# Mutating a minibinder against a Bacteroides DUF4248 domain-containing protein

Target sequence: MKTSNENEEEMEEREWVINGFKTFSAIAQEYFPEYSNADTASKRMRNEIELDKQLFDELKAAHYVHETTRLSPKQQQILFMTWGPEKIILR

Starting binder, 94 residues: SKELAKLVKKGEKIVNKYNPKDDGKPLMEAAAKVLERLDEAISGMPDPSEAFELLQLRIRRIIAHIDKAVSANDAAAIVFALRRLFKDLRKALQ

The site on this DUF4248 protein combined a helical surface with the loop following target Trp83. From the binder's third helix, Leu57, Arg58 and Arg61 met the target stretch from Met81 to Gly84. From its fourth, Asn73, Ala76 and Ala77 gathered around target Leu51, Phe80 lay against target Phe32, Glu48 and Trp83, and Arg84 and Lys87 paired with target Glu86.

All structures and outcomes here were computed, and none was checked by experiment. Each round started from the best sequence so far, the working design.

## Round 1: p.Arg58Gly

Binder Arg58 hydrogen-bonded to the backbone of target Trp83 and rested against Gly84. With p.Arg58Gly in place, predicted binding fell sharply, and the mutation was dropped. No reliable bound pose emerged. Glycine has no side chain to reach that backbone, and it may also have loosened the helix.

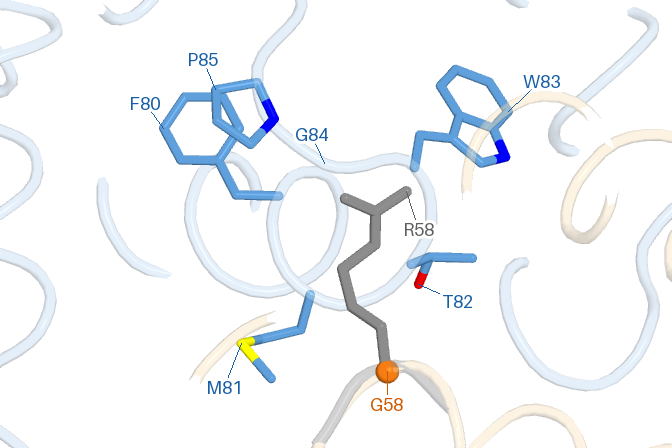
The p.Arg58Gly variant on the earlier pose near target Trp83 and Gly84, with the old side chain gray, the new residue orange and the target blue. Throughout, dashed lines are the polar contacts of just the one model drawn; only those that persist from model to model count as bonds in the text.

## Round 2: p.Asn73Trp

Binder Asn73, early in the fourth helix, touched target Leu51. When p.Asn73Trp was applied, modelled binding weakened greatly, so asparagine stayed. The variant could not be placed with confidence, perhaps because the indole ring was too bulky for this spot.

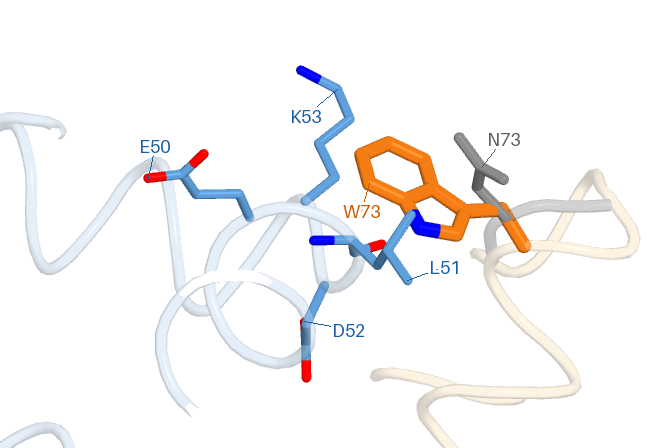
Binder p.Asn73Trp beside target Leu51, Asp52 and Lys53.

## Round 3: p.Glu53Asn + p.Arg84Val

Binder Glu53, in the third helix, had no steady partner. Binder Arg84 lay against target Tyr31 and Trp83, hydrogen-bonded to the Trp83 backbone and formed a salt bridge with Glu86. Judged against the working design, the pair gave far poorer predicted binding and was discarded. The pose became uncertain. Valine lacks arginine's reach and charge, a plausible cause, although neither mutation was tested alone.

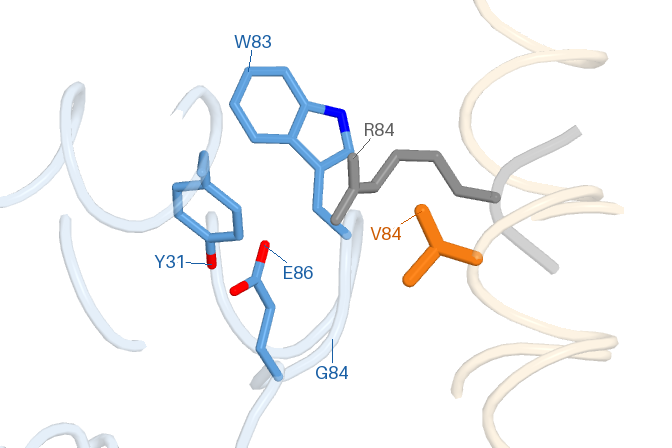
Binder p.Arg84Val with target Tyr31, Trp83 and Glu86.

## Round 4: p.Arg58Trp + p.Arg61Ile

Binder Arg58 held the target Trp83 backbone, while binder Arg61 formed a salt bridge with target Glu58 and a hydrogen bond with Thr82. The double change greatly decreased predicted affinity and was not kept. No dependable complex was found. These hydrophobic replacements probably could not reproduce the arginines' polar bonds, though the blame could not be divided.

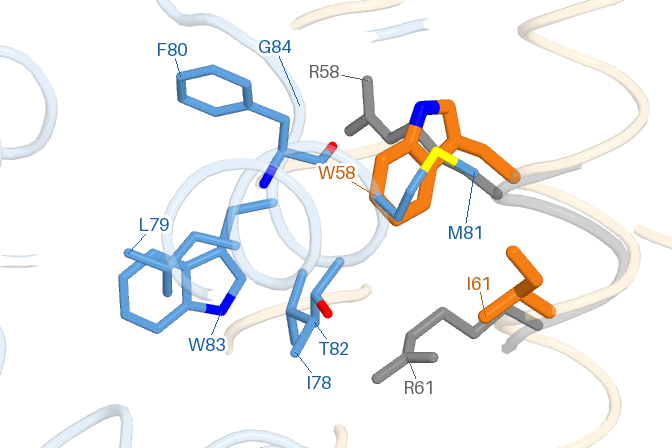
Binder p.Arg58Trp + p.Arg61Ile overlaid on the earlier pose, near target Met81, Thr82 and Trp83.

## Round 5: p.Asp88Asn

Binder Asp88, in the fourth helix, only grazed target Trp83, Gly84 and Pro85. The p.Asp88Asn variant was predicted to bind more strongly and became the working design.

Asn88 hydrogen-bonded to the backbone of target Glu86 and packed against target Ile88. The pose shifted, bringing binder Phe52 onto target Leu90 and binder Ala92 onto target Ile88 and Leu90. An amide can donate a hydrogen bond where a carboxylate cannot, and removing negative charge near target Glu86 probably also eased the approach.

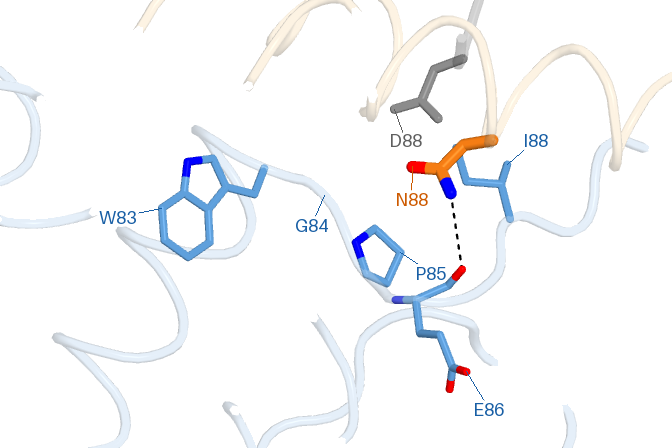
Binder p.Asp88Asn alongside target Pro85, Glu86 and Ile88.

## Round 6: p.Leu54Phe

Binder Leu54, in the third helix, now rested on target Trp16. With p.Leu54Phe in place, predicted binding stayed about level, and leucine was retained. Phe54 met target Met81 in a shifted pose. Binder His65 gained target Gln54 and Glu58, but binder Phe52, Asn73 and Ala77 lost their respective contacts with target Leu90, Leu51 and Asp52. The gains and losses apparently cancelled.

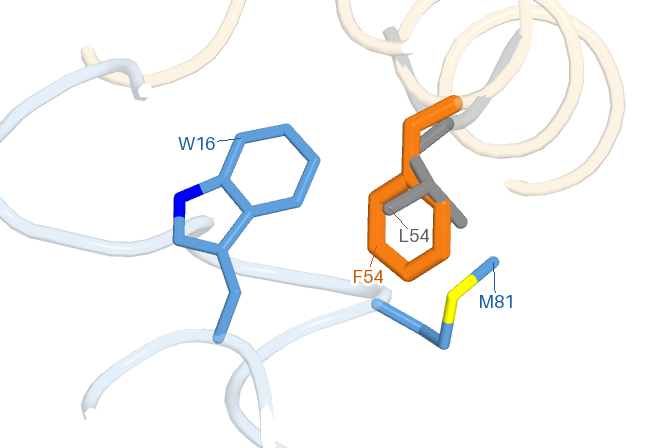
Binder p.Leu54Phe with target Trp16 and Met81.

## Round 7: p.Leu54Ser

The same binder leucine, still against target Trp16, was changed to serine. Binding was expected to weaken, and the mutation was set aside. Ser54 made no lasting target contact. Since phenylalanine had been tolerated, the position seemed to need some hydrophobic bulk more than a particular shape.

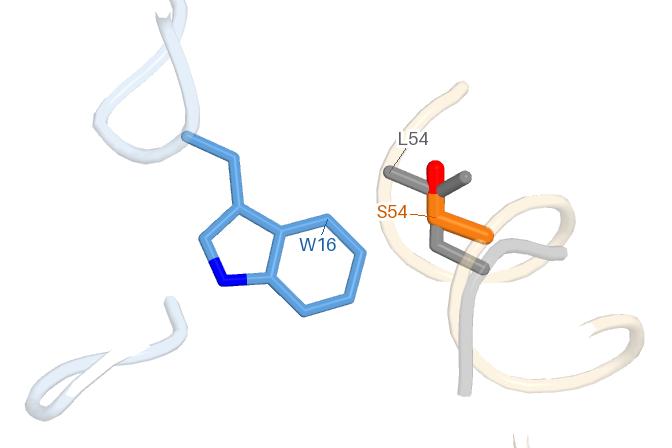
Binder p.Leu54Ser and target Trp16.

## Round 8: p.Ala81Leu

Binder Ala81, in the fourth helix, scarcely reached target Thr82. Compared with the working design, p.Ala81Leu improved predicted binding and was carried forward. Leu81 packed against that threonine, while binder His65 gained contact with target Gln54 and binder Ala77 with target Leu51. The longer side chain likely filled space that alanine had left open.

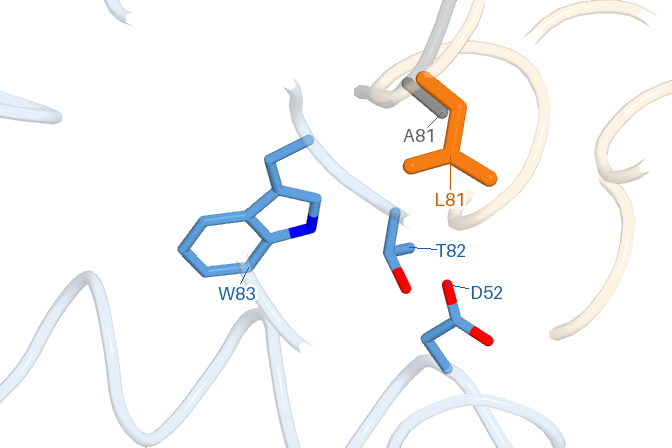
Binder p.Ala81Leu near target Asp52, Thr82 and Trp83.

## Round 9: p.Asn73Asp

Binder Asn73 still sat against target Leu51. Changing it to aspartate decreased predicted affinity, so the working design stood. Asp73 kept that contact, and binder Arg84 gained a salt bridge with target Glu86. However, binder Asn88 lost its backbone hydrogen bond, and binder Phe52 and Arg61 lost their packing with target Leu90 and Met81. A negative charge near target Asp52 may have been unfavorable, but the local contacts did not explain these distant losses.

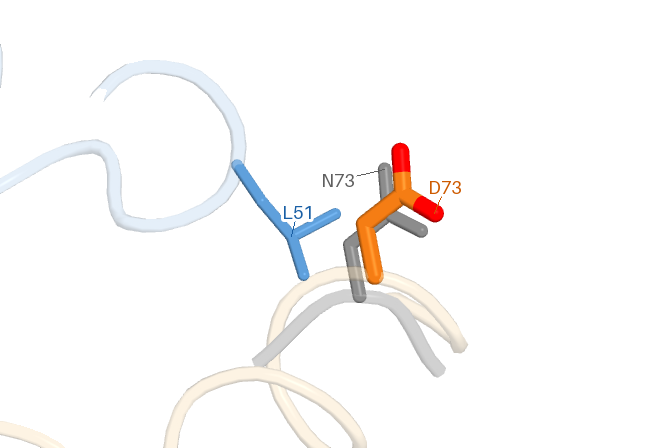
Binder p.Asn73Asp beside target Leu51.

## Round 10: p.Ala51Asp + p.Arg61Glu

In the binder's third helix, Ala51 brushed target Ile89 and Leu90, while Arg61 bonded to target Glu58, Thr82 and the Met81 backbone. This variant's computed binding was far weaker than the working design's, and it was rejected. It had no trustworthy pose. Reversing the charge opposite target Glu58 plausibly turned attraction into repulsion, though the added aspartate may have contributed.

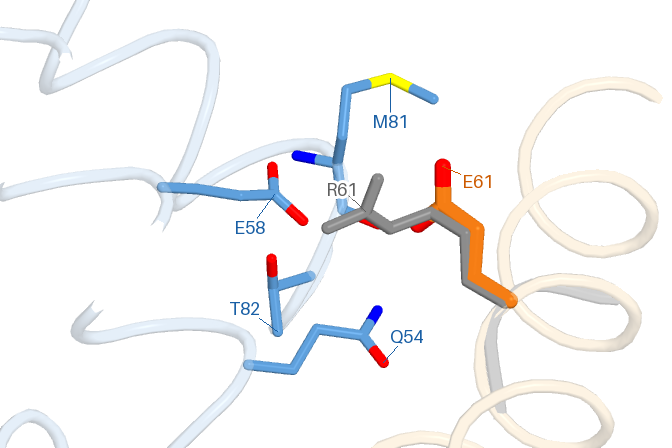
Binder p.Arg61Glu laid onto the earlier pose, with target Gln54, Glu58, Met81 and Thr82.

## Round 11: p.His65Gln + p.Ser71Asp

Binder His65, in the third helix, touched target Gln54, and binder Ser71, in the following loop, had no regular partner. With both mutations in place, predicted binding rose, and both joined the working design.

Gln65 kept the Gln54 contact and hydrogen-bonded to target Asp52, while Asp71 formed a salt bridge with target Lys53. Binder Asp74 also reached that lysine, binder Leu54 met target Met81, and binder Arg61 moved its packing from target Met81 to Gln54. Better polar matching probably helped, but neither mutation could be credited separately.

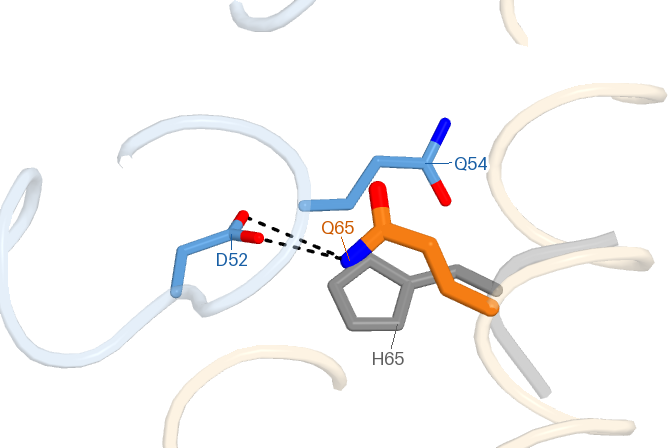
Binder p.His65Gln with target Asp52 and Gln54.

## Round 12: p.Arg58Val + p.Leu81Glu

Binder Arg58 still engaged target Trp83 and Gly84, whereas binder Leu81 now only skimmed target Asp52, Thr82 and Trp83. When the pair was applied, modelled binding weakened severely, and neither was kept. No convincing pose remained. Valine could not replace arginine's hydrogen bond, and glutamate may have been repelled by target Asp52.

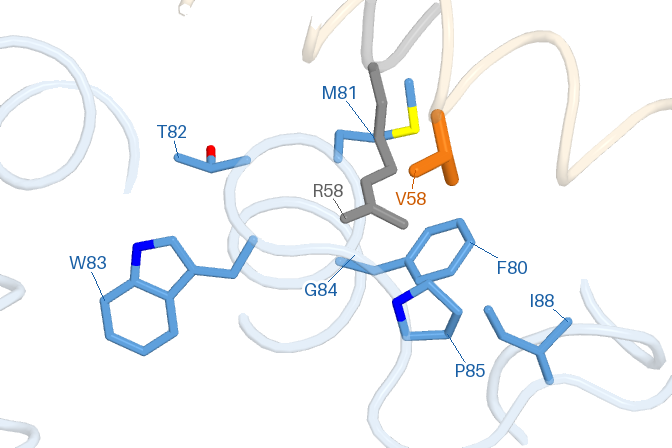
Binder p.Arg58Val near target Met81, Trp83 and Gly84.

## Round 13: p.Arg58Ser

Serine replaced binder Arg58, the partner of the target Trp83 backbone. Against the working design, this gave greatly diminished predicted binding and was dropped. The binder's placement was again unresolved. Serine can donate a hydrogen bond, but it was probably too short to deliver one here.

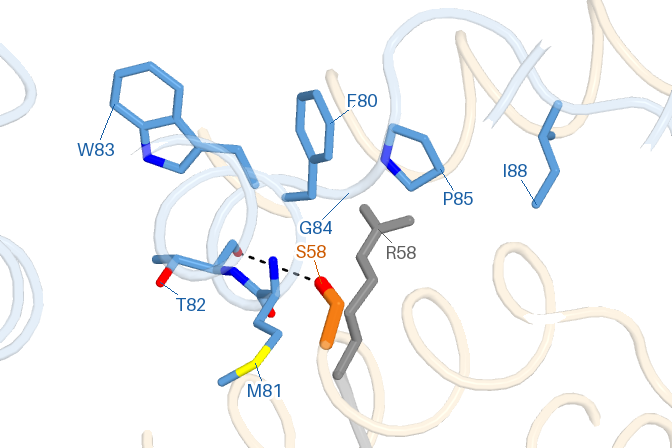
Binder p.Arg58Ser near target Trp83, Gly84 and Pro85.

## Round 14: p.Arg84Leu + p.Leu89Tyr

In the binder's fourth helix, Arg84 lay against target Tyr31 and Trp83 and bonded to the backbone of Trp83 and Pro85. Binder Leu89 lightly touched target Leu90. The two changes decreased predicted affinity steeply and were discarded. Without a reliable pose, the cause stayed open: leucine's side chain cannot make those hydrogen bonds, and tyrosine may have crowded its neighbors.

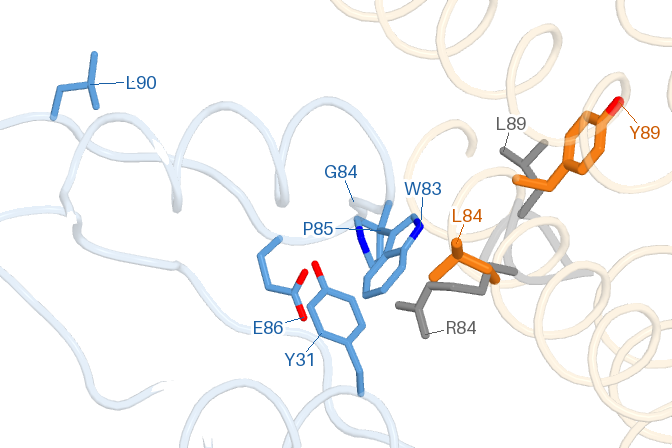
Binder p.Arg84Leu + p.Leu89Tyr with target Tyr31, Trp83, Pro85 and Leu90.

## Round 15: p.Arg58Gln

Glutamine took the place of binder Arg58 against target Trp83 and Gly84. This variant's predicted binding was weaker than the working design's, so arginine stayed. Gln58 only brushed the target from Phe80 to Gly84. Binder Lys87 gained a salt bridge with target Glu86, but binder Asn88 lost its bond to that residue's backbone. The setback was milder than with glycine or serine, suggesting that a longer polar side chain partly substituted for arginine.

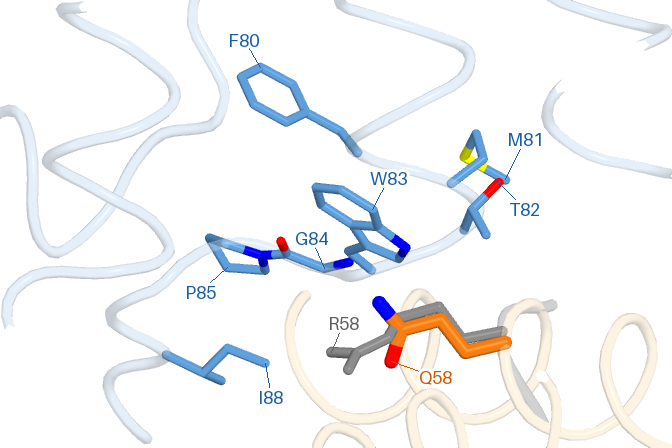
Binder p.Arg58Gln along target Phe80 through Pro85.

## Round 16: p.Leu89Met

Binder Leu89 made only glancing contact with target Leu90. With p.Leu89Met in place, predicted binding fell a long way, and leucine was retained. Met89 had no steady target contact, and the pose shifted. Binder Arg58 traded the backbone of target Trp83 for that of Phe80, binder Arg61 and Gln65 made new contacts with target Asp52, and binder Phe52 and Leu57 came off target Leu90 and Met81. The leucine's own target contact did not explain so large a loss; it may have supported the packing of the binder's helices.

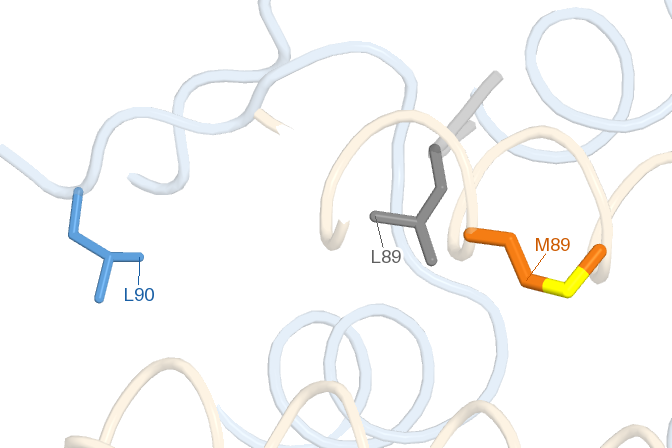
Binder p.Leu89Met and target Leu90.

## Round 17: p.Phe52Trp + p.Arg84Val

Binder Phe52, in the third helix, rested on target Leu90, and binder Arg84 engaged target Tyr31, Trp83 and Pro85. Relative to the working design, the pair gave much poorer predicted binding and was rejected. No pose was credible. Every variant lacking Arg84 had fared similarly, which pointed to that loss, but each also carried another mutation.

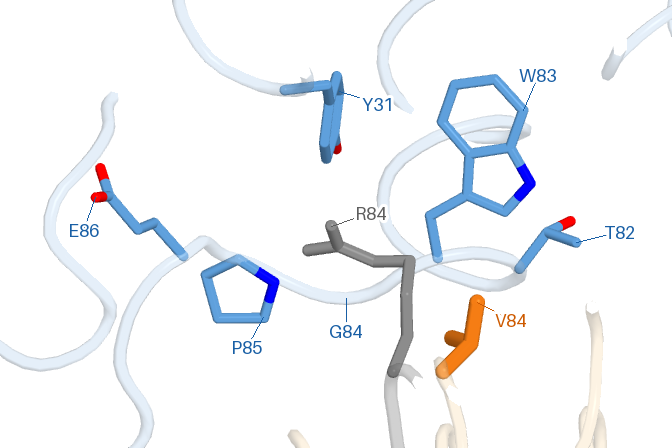
Binder p.Arg84Val superimposed on the earlier pose, with target Tyr31, Trp83 and Pro85.

## The resulting design and what the target wants

The best design carried p.His65Gln + p.Ser71Asp + p.Ala81Leu + p.Asp88Asn. It was predicted to bind far better than the start, with a confidently modelled interface.

Final sequence: SKELAKLVKKGEKIVNKYNPKDDGKPLMEAAAKVLERLDEAISGMPDPSEAFELLQLRIRRIIAQIDKAVDANDAAAIVFLLRRLFKNLRKALQ

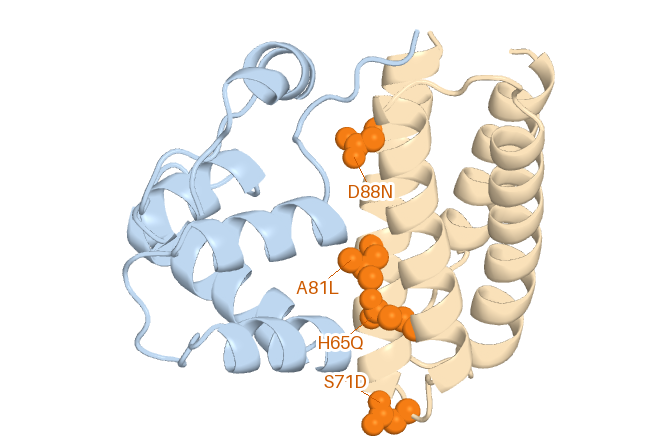
The final complex, with the target pale blue, the binder pale orange and the side chains that differ from the start as orange spheres.

The predictions favored hydrogen-bond donors facing the target backbone from Trp83 to Glu86: binder Arg58, a neutral Asn88 and, on less direct evidence, Arg84. Across target Asp52, Lys53, Gln54 and Glu58, they favored the complementary polar set of binder Arg61, Gln65, Asp71 and Asp74.

Hydrophobic packing completed the modelled interface, with binder Leu54 and Leu57 on target Met81, binder Phe52 and Ala92 on target Leu90, and the never-mutated binder Phe80 against target Phe32 and Trp83. Leucine was also preferred at binder positions 81 and 89, despite little direct contact in the end.

Within the binder, the predictions argued against shortening Arg58, putting serine at 54 or methionine at 89, and placing tryptophan at 73 or aspartate at 73 or 88. Glutamate at 61 or 81, near the target's acidic residues, also looked risky, although each was seen only alongside another mutation.